Shaping a minibinder for a Death-on-curing family protein

The surface covered by this 88-residue helical minibinder combines several helices with a loop bearing methionine, phenylalanine and leucine side chains. It belongs to the target, a Death-on-curing family protein from Herpetosiphonaceae.

Target sequence: MSEEVPLHYITLEEALHIRDAIAEAHGESFDVLRFQQLLSALATPFQSMFGEELFPTLCAKAGMLLAGLIRNHPFWDGNKRIAMAITARFLALNGYQLTVDAAEADQFTTALAMHRQDYETASSWLAQHSRPIGENRS

Starting binder sequence: SDRKELKKPIDDFGKDIEKMIEELKLDPKQSSKVFIKLLRKVSDNAGNVEEEELVEEARKDIKDPEQIKGMRELIRELLKFYKRLKQQ

Predicted structure:
């Protein structure tokens, strides 16, 4: 009997806390527009079918999470910023710090929304901008 | 919130598709591999993919006309599933 250490998930509760933090910083509400689409975006990266994970690696999951949140447009406003924050938190929970310039993040997430990028390119892009937490020295 | 609560509709759908593969007498290995590719494509596009696009994607791997005919039935179920999710 062996146990595997599973990847940490972003729960609905955590996603809404991230939305709240961003909304407070901007003095806006960012209410949920499409609740089922929010749930779907959070769940899809961890889906399996026929005994096989659809998105088997951390970076594949992160790419699909970002693409799903952007394309499902679950909030009235703030979707790109909220999607980036949720994805950064997901990576951080799993040991990686995402660091990317805000303008580059805006350009990439806009390209996702316009279908000029896909979850696979998002996976690669996130990998390029992520480092293991704790590699820095003080 | 529990990942299984967020995952249940897709698990139930997968079981329905496995049953259809058997009932339509489709090649289980080929059909499962192709269906996963199509599921990824639909997921990546938030369900905004037309039936014929998915059929043409399947034709890249499935050459037998009867297997394609059965795969089209699975594709129709996939698109119905995503339409229900979007209508919520």
């Amino acid at each position: 009997m062996s146990e595997e250490v599973p990847l940490h998930y972003i729960t609905l509760e955590e996603a809404l806390h991230i939305r709240d933090a961003i909304a407070e910083a901007h003095g806006e509400s960012f209410d949920v527009l499409r609740f089922q689409q929010l749930l779907s975006a959070l769940a899809t990266p961890f889906q399996s079918m026929f005994g096989e994970e659809l998105f088997p690696t951390l970076c594949a999951k992160a790419g699909m999470l970002l693409a799903g949140l952007i394309r499902n447009h679950p909030f009235w406003d703030g979707n790109k910023r909220i999607a980036m924050a949720i994805t950064a938190r997901f990576l951080a929970l799993n040991g990686y710090q995402l660091t990317v310039d805000a303008a580059e993040a805006d350009q990439f997430t806009t390209a996702l929304a316009m279908h000029r990028q896909d979850y696979e390119t998002a996976s690669s892009w996130l990998a390029q901008h992520s480092r293991p937490i704790g590699e820095n020295r003080s | 919130s529990d990942r299984k609560e967020l995952k249940k509709p897709i698990d139930d759908f997968g079981k329905d598709i496995e049953k259809m593969i058997e009932e339509l007498k489709l090649d289980p290995k080929q059909s499962s591999k192709v269906f996963i590719k199509l599921l990824r494509k639909v997921s990546d596009n938030a369900g905004n993919v037309e039936e014929e696009e998915l059929v043409e994607e399947a034709r890249k791997d499935i050459k037998d006309p009867e297997q394609i005919k059965g795969m089209r039935e699975l594709i129709r179920e996939l698109l119905k599933f995503y339409k229900r999710l979007k209508q919520q």

All structures and binding effects described here are predicted by computation rather than measured in a laboratory. Each design is made from, and compared with, the incumbent, the best design so far. Mutated positions always belong to the binder. Initially, its first helix runs past target L39, F46, Q47, M49 and F50, its second reaches from that loop to target R71 and Y119, and its fourth meets target Q37.

What comes of R to V at position 40 and N to S at position 45? Binder R40 hydrogen-bonds to the target's L54 backbone and rests against F55, while N45 grazes target R71 and H115.

Result: The pair is predicted to impair binding, so the start remains the incumbent. No reliable bound arrangement emerges, though valine's short side chain could not supply arginine's hydrogen bond.

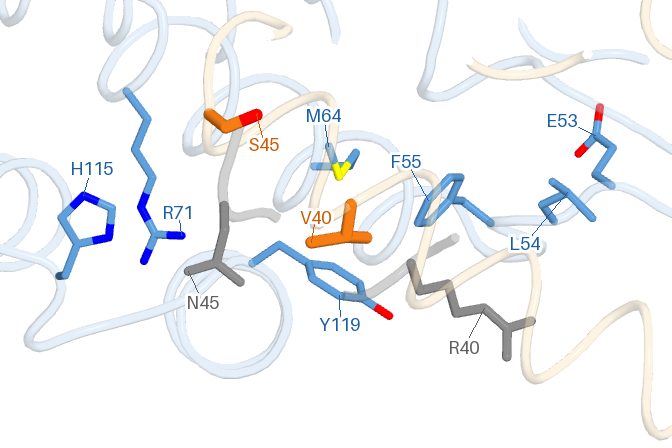
R to V at position 40 and N to S at position 45, with old side chains gray, new ones orange, and target residues, including L54, F55 and R71, blue. In every panel, a dashed line is a polar contact in that particular model; the description keeps to bonds found in a majority of the models.

How about R to Q at position 3 with I to W at position 21? The arginine lies against target Y9 and F46, and the isoleucine just reaches target F50.

Result: This design is predicted to impair binding severely. Its placement is uncertain, so contacts cannot explain the loss.

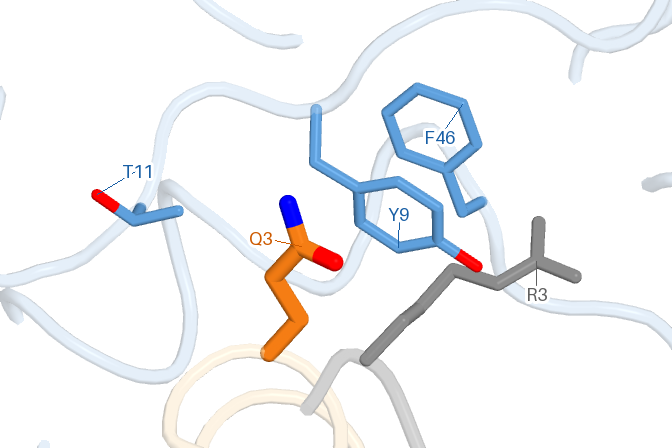
R to Q at position 3, beside target Y9 and F46.

What follows from L to K at position 39, R to V at position 40 and N to E at position 45? The old residues respectively meet target M49 and L54, hold target L54 and F55, and skim target R71 and H115.

Result: A large impairment of binding is predicted. The complex cannot be modelled reliably, but putting a charge beside greasy side chains is plausibly costly.

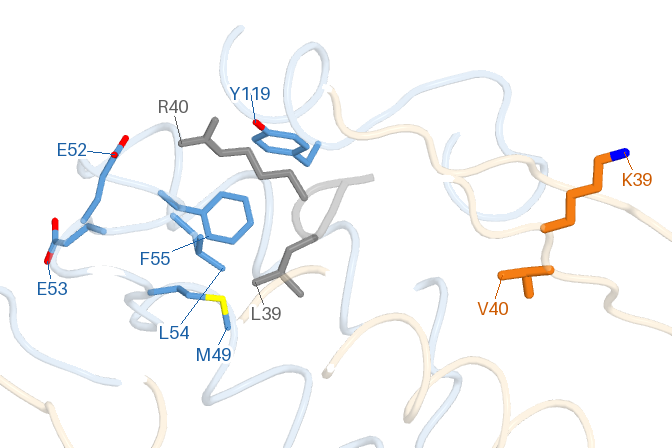
R to V at position 40 and L to K at position 39, overlaid on the incumbent's pose near target M49, L54 and F55.

Does it matter if L goes to F at position 6, K to T at position 7 and I to V at position 17? Binder L6 touches target L39, K7 has no steady partner, and I17 meets target F50.

Result: Predicted binding is essentially unchanged, and the incumbent stays. Binder F6 adds target A43, T7 reaches target Q47 and V17 keeps target F50, with no net benefit.

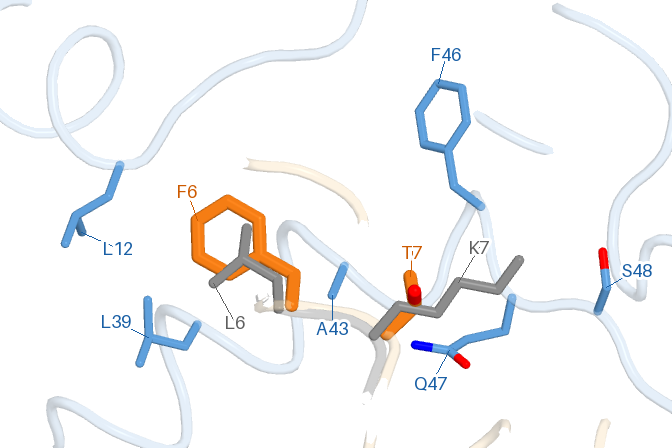
L to F at position 6 and K to T at position 7, near target L39, A43 and Q47.

What about S to K at position 32, D to F at position 44 and K to Y at position 86? The serine touches target F50, and the lysine's backbone bonds to target Q37. The aspartate bonds to target Y119 and forms a salt bridge with target R71, but sits near the target's negatively charged D118.

Result: The combination is predicted to improve binding greatly and becomes the incumbent. Binder F44 nestles among target M64, A67, R71, L112, D118, Y119 and A122. Binder Y86 adds target S40 and a hydrogen bond to target T44, K32 stays on target F50, and N45 now bonds to target R71. Filling the pocket and relieving charge repulsion may help, but no mutation is tested alone.

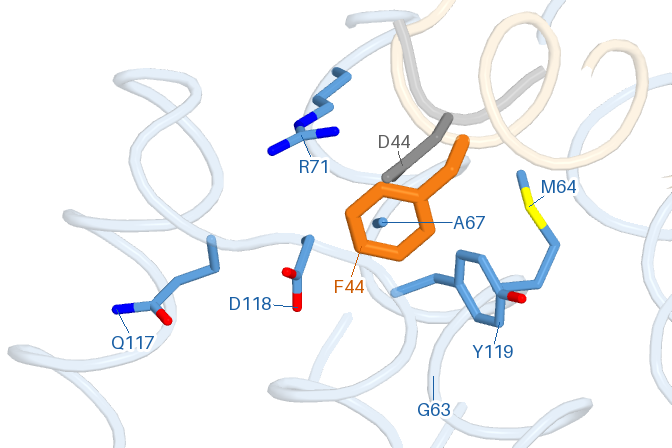
D to F at position 44, among target M64, A67, R71, D118 and Y119.

How do E to F at position 5 and L to I at position 6 fare? The glutamate brushes target L39, and the leucine now sits on target S40.

Result: They are predicted to leave binding about the same and are not kept. Binder F5 leans on target L39, and I6 meets target S40, A43 and Q47, contacts that apparently add little.

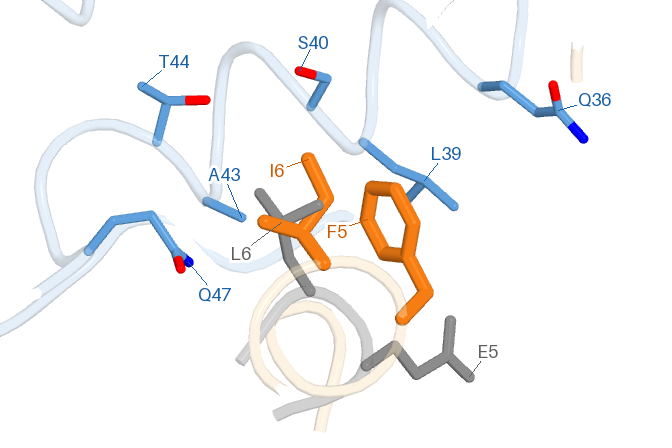
L to I at position 6 and E to F at position 5, near target L39, S40 and A43.

What happens with I to L at position 17, I to L at position 36 and F to E at position 44? Both isoleucines touch target F50, the second also meeting target E52 and L54, while the phenylalanine occupies the pocket beside target M64.

Result: Little change in binding is predicted, so the incumbent stands. Both leucines reach target M49 and F50. Binder E44 forms a salt bridge with target R71 despite the nearby D118, and N45 bonds to target H115. These gains may offset the lost ring, which therefore does not appear indispensable.

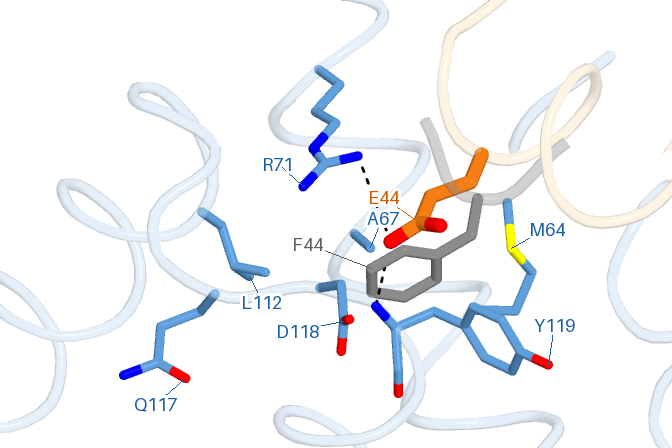
F to E at position 44, with target M64, R71, D118 and Y119.

Where do D to P at position 2, R to Q at position 3 and Y to K at position 86 lead? Binder D2 has no steady contact, R3 now only skims target Y9 and A43, and Y86 engages target Q37, S40 and T44.

Result: This design is predicted to improve binding, and all its mutations carry forward. Binder Q3 fits against target Y9, A43 and F46, bonds to the target's L42 backbone, and uses its own backbone to bond to target Q47. Binder P2 meets target L39, while K86 keeps only the bond to target Q37. The glutamine's hydrogen bonds may contribute, although the same mutation fares badly alongside tryptophan at position 21, so context seems to matter.

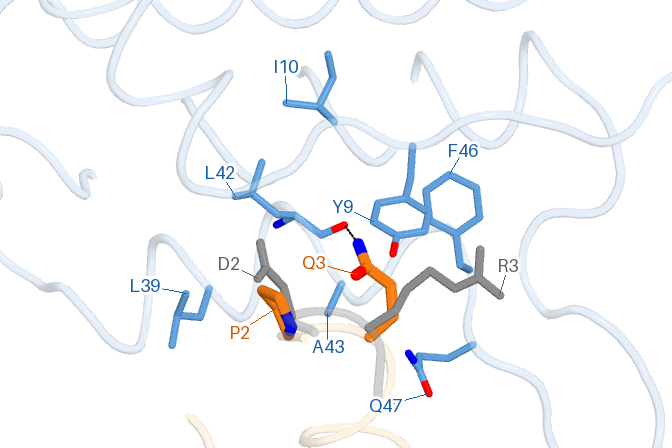
R to Q at position 3 and D to P at position 2, near target Y9, L39, L42 and F46.

What is the effect of K to Q at position 7 and S to L at position 43? The lysine makes glancing contact with target Q47, as the serine does with target T44, F55 and M64.

Result: The pair is predicted to improve binding, giving a new incumbent. Binder Q7 hydrogen-bonds through its backbone to target Q47 and also bonds to the side chain and backbone of target S48. Binder L43 settles against target T44 and F55, I10 gains target M49, and P2 leaves target L39. An amide matched to polar groups and a leucine beside an aromatic ring could both contribute.

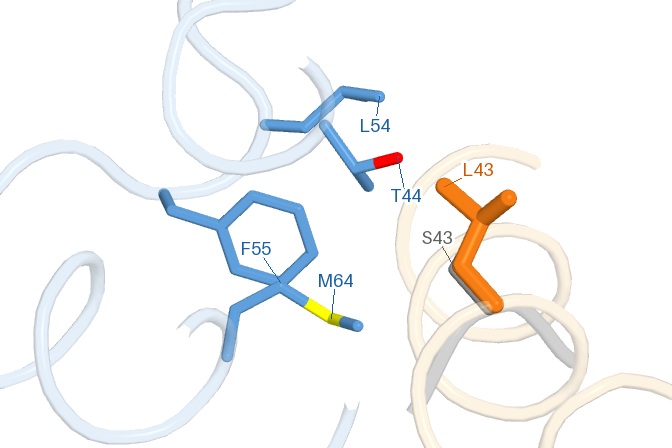
S to L at position 43, beside target T44, F55 and M64.

How does the binder respond to L to R at position 6, Q to H at position 7 and R to H at position 40? The leucine covers target A43, T44 and Q47, the glutamine bonds to target Q47 and S48, and the arginine holds target L54, F55 and Y119.

Result: These mutations are predicted to impair binding and are dropped. Binder R6 and H7 only graze the target, while H40 keeps the bond to target L54 but loses Y119. A loosened first helix is one likely cause.

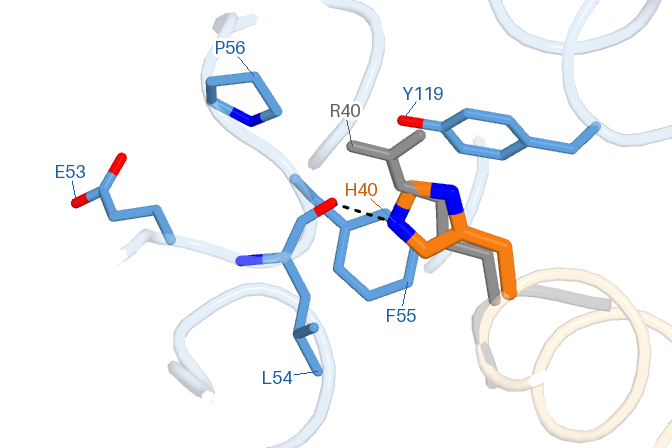
R to H at position 40, with target L54, F55 and Y119.

What do L to E at position 6, I to T at position 10 and L to P at position 43 do? Binder L6 lies on target A43, T44 and Q47, I10 on target Q47 and M49, and L43 on target T44 and F55.

Result: Binding is predicted to be greatly impaired. Binder T10 bonds to target Q47, but E6 and P43 make only faint contact, and Q3 and Q7 lose hydrogen bonds. Removing hydrophobic surface probably hurts, and proline may distort the second helix.

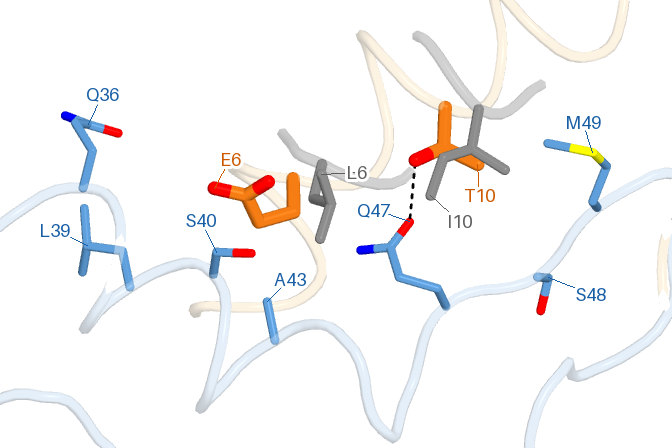
L to E at position 6 and I to T at position 10, near target A43, Q47 and M49.

What of Q to R at position 3, I to L at position 10 and D to E at position 61? The glutamine bonds to target L42 and Q47, the isoleucine touches target Q47 and M49, and the aspartate has no steady partner.

Result: Predicted binding holds level, and the incumbent remains. Binder R3 trades the bond to target L42 for one to Y9, perhaps an even exchange. Binder L10 keeps only target Q47, and E61 gains no contact.

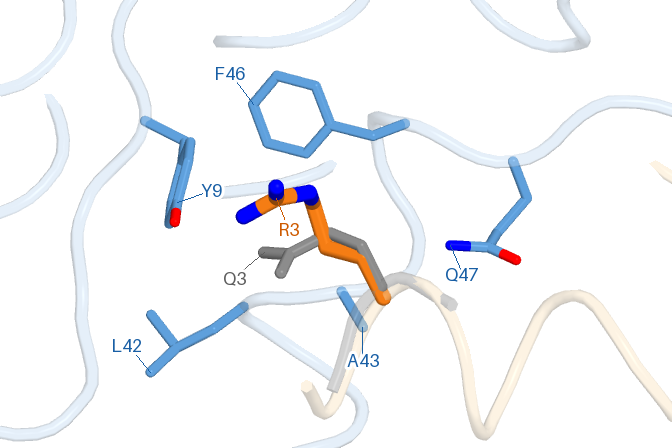
Q to R at position 3, beside target Y9, L42 and F46.

How do I to M at position 17, F to M at position 35 and L to V at position 39 compare? Between them, the old side chains cover target M49, F50 and L54.

Result: No appreciable change in binding is predicted, and none is kept. Both methionines touch target F50, and the valine retains target M49 and L54. This patch seems to accept varied hydrophobic shapes.

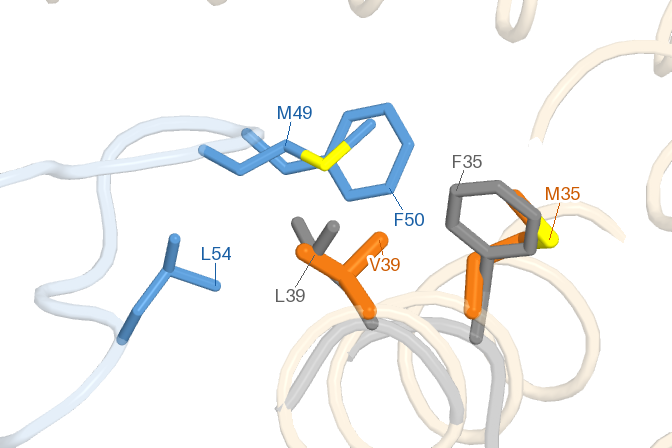
L to V at position 39 and F to M at position 35, against target M49, F50 and L54.

What if K goes to W at position 32, R to L at position 40 and F to K at position 44? Binder K32 touches target F50, R40 holds target L54, F55 and Y119, and F44 fills the pocket by target R71.

Result: The design is predicted to impair binding sharply and has no dependable placement. Leucine cannot make arginine's side-chain hydrogen bond, and the new lysine may be repelled by target R71.

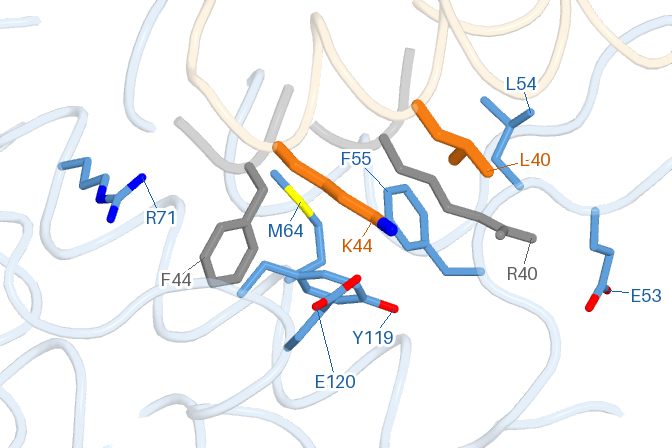
F to K at position 44 and R to L at position 40, near target L54, F55, R71 and Y119.

What comes of Q to E at position 7, E to F at position 18 and R to G at position 40? The glutamine bonds to target Q47 and S48, the glutamate rests on target F50, and the arginine bonds to target L54.

Result: A severe impairment of binding is predicted. Binder E7 loses target S48, F18 and G40 scarcely reach the target, and F44 loses its bond to target R71. The missing hydrogen bonds probably matter, and glycine may also weaken the helix.

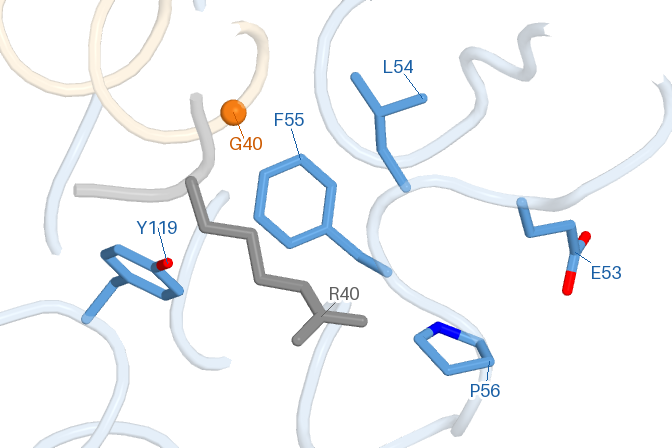
R to G at position 40, beside target L54, F55 and Y119.

How about L to Y at position 6, F to V at position 13 and F to W at position 44? Binder L6 covers target A43, T44 and Q47, F13 meets target M49, and F44 sits in the pocket by target M64.

Result: Together they are predicted to impair binding. Binder W44 adds target G63 and a bond to the target's Q117 backbone, but Y6 shifts toward target Q36 and V13 hardly reaches target M49. Losses along the first helix may outweigh the new contacts.

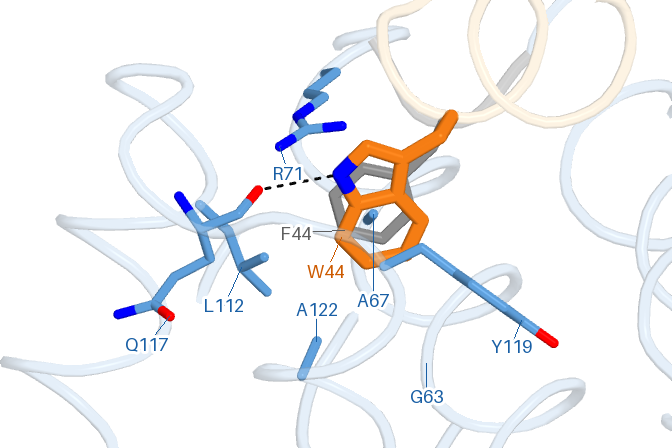
F to W at position 44, among target G63, R71, Q117 and Y119.

What follows from Q to M at position 3, R to F at position 40 and N to E at position 45? The glutamine bonds to target L42 and Q47 and the arginine to target L54, while the asparagine brushes target R71 and H115.

Result: This set is predicted to impair binding greatly. Binder M3 and F40 still lie against the target but lack the old hydrogen bonds, and E45 finds no steady partner. Nonpolar contact alone seems a poor substitute here.

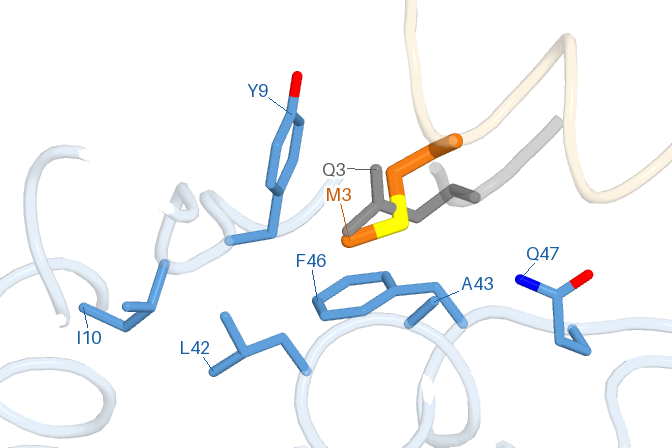
Q to M at position 3, near target Y9, L42, F46 and Q47.

Where do Q to R at position 3, I to L at position 10 and V to Y at position 42 lead? The glutamine bonds to target L42 and Q47, the isoleucine meets target Q47 and M49, and the valine has no lasting contact.

Result: Binding is predicted to stay much the same, leaving the incumbent in place. Binder R3 rests on target Y9 and F46, L10 keeps the isoleucine's partners, and Y42 finds none. Hydrogen bonds to target L42 and Q47 disappear, so the contacts do not readily explain the tie.

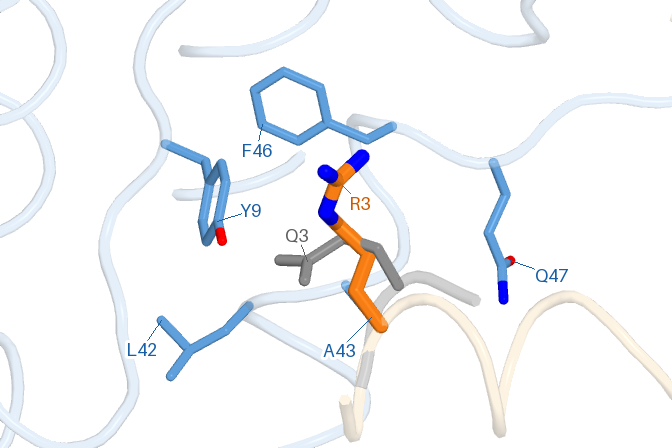
Q to R at position 3, with target Y9, F46 and Q47.

What happens with Q to S at position 7, I to M at position 10 and L to Y at position 39? Binder Q7 bonds to target Q47 and S48, I10 touches target Q47 and M49, and L39 meets target M49 and L54.

Result: The mutations are predicted to impair binding and are set aside. Binder Y39 keeps the leucine's partners, but M10 loses target M49 and S7 only skims target Q47. Serine is probably too short to reproduce glutamine's bonds.

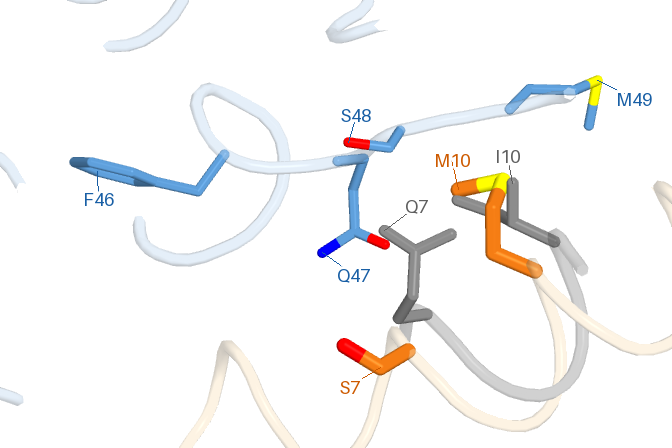
I to M at position 10 and Q to S at position 7, near target Q47, S48 and M49.

The best design overall carries P2, Q3, Q7, K32, L43 and F44, with position 86 back at lysine. It is predicted to bind far better than the start, through a confidently modelled interface.

Final binder sequence: SPQKELQKPIDDFGKDIEKMIEELKLDPKQSKKVFIKLLRKVLFNAGNVEEEELVEEARKDIKDPEQIKGMRELIRELLKFYKRLKQQ

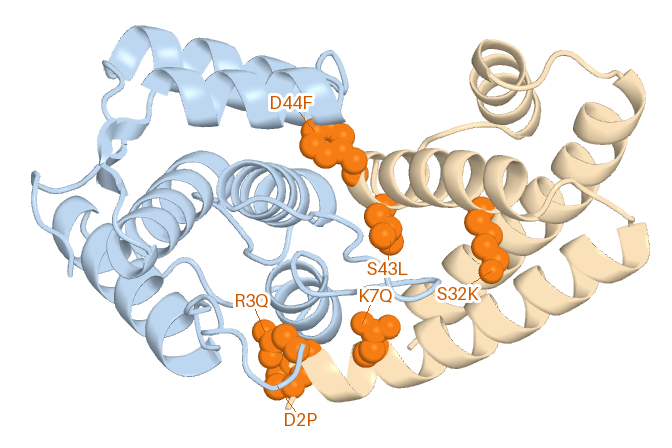
The whole final complex, with the target pale blue, the binder pale orange, and side chains that differ from the start as orange spheres.

Because mutations come in groups, preferences at single positions are inferences. The predictions favor a hydrophobic binder face at positions 6, 10, 13, 17, 35, 36, 39 and 43, covering target A43, T44, M49, F50, L54 and F55. Modest swaps among nonpolar side chains are often tolerated there.

Around that face, they favor long hydrogen-bonding side chains: glutamine or arginine at position 3 near target Y9 and L42, glutamine at position 7 for target Q47 and S48, and arginine at position 40 for the target's L54 backbone. At position 44, phenylalanine suits the pocket by target M64, R71 and Y119, though glutamate holds level in one combination.

The predictions argue most consistently against replacing binder R40, since every design that does so fares worse. They also disfavor designs with a charge at position 6 or 39, lysine at position 44, shortened side chains at position 7 or 13, or proline or glycine within the second helix.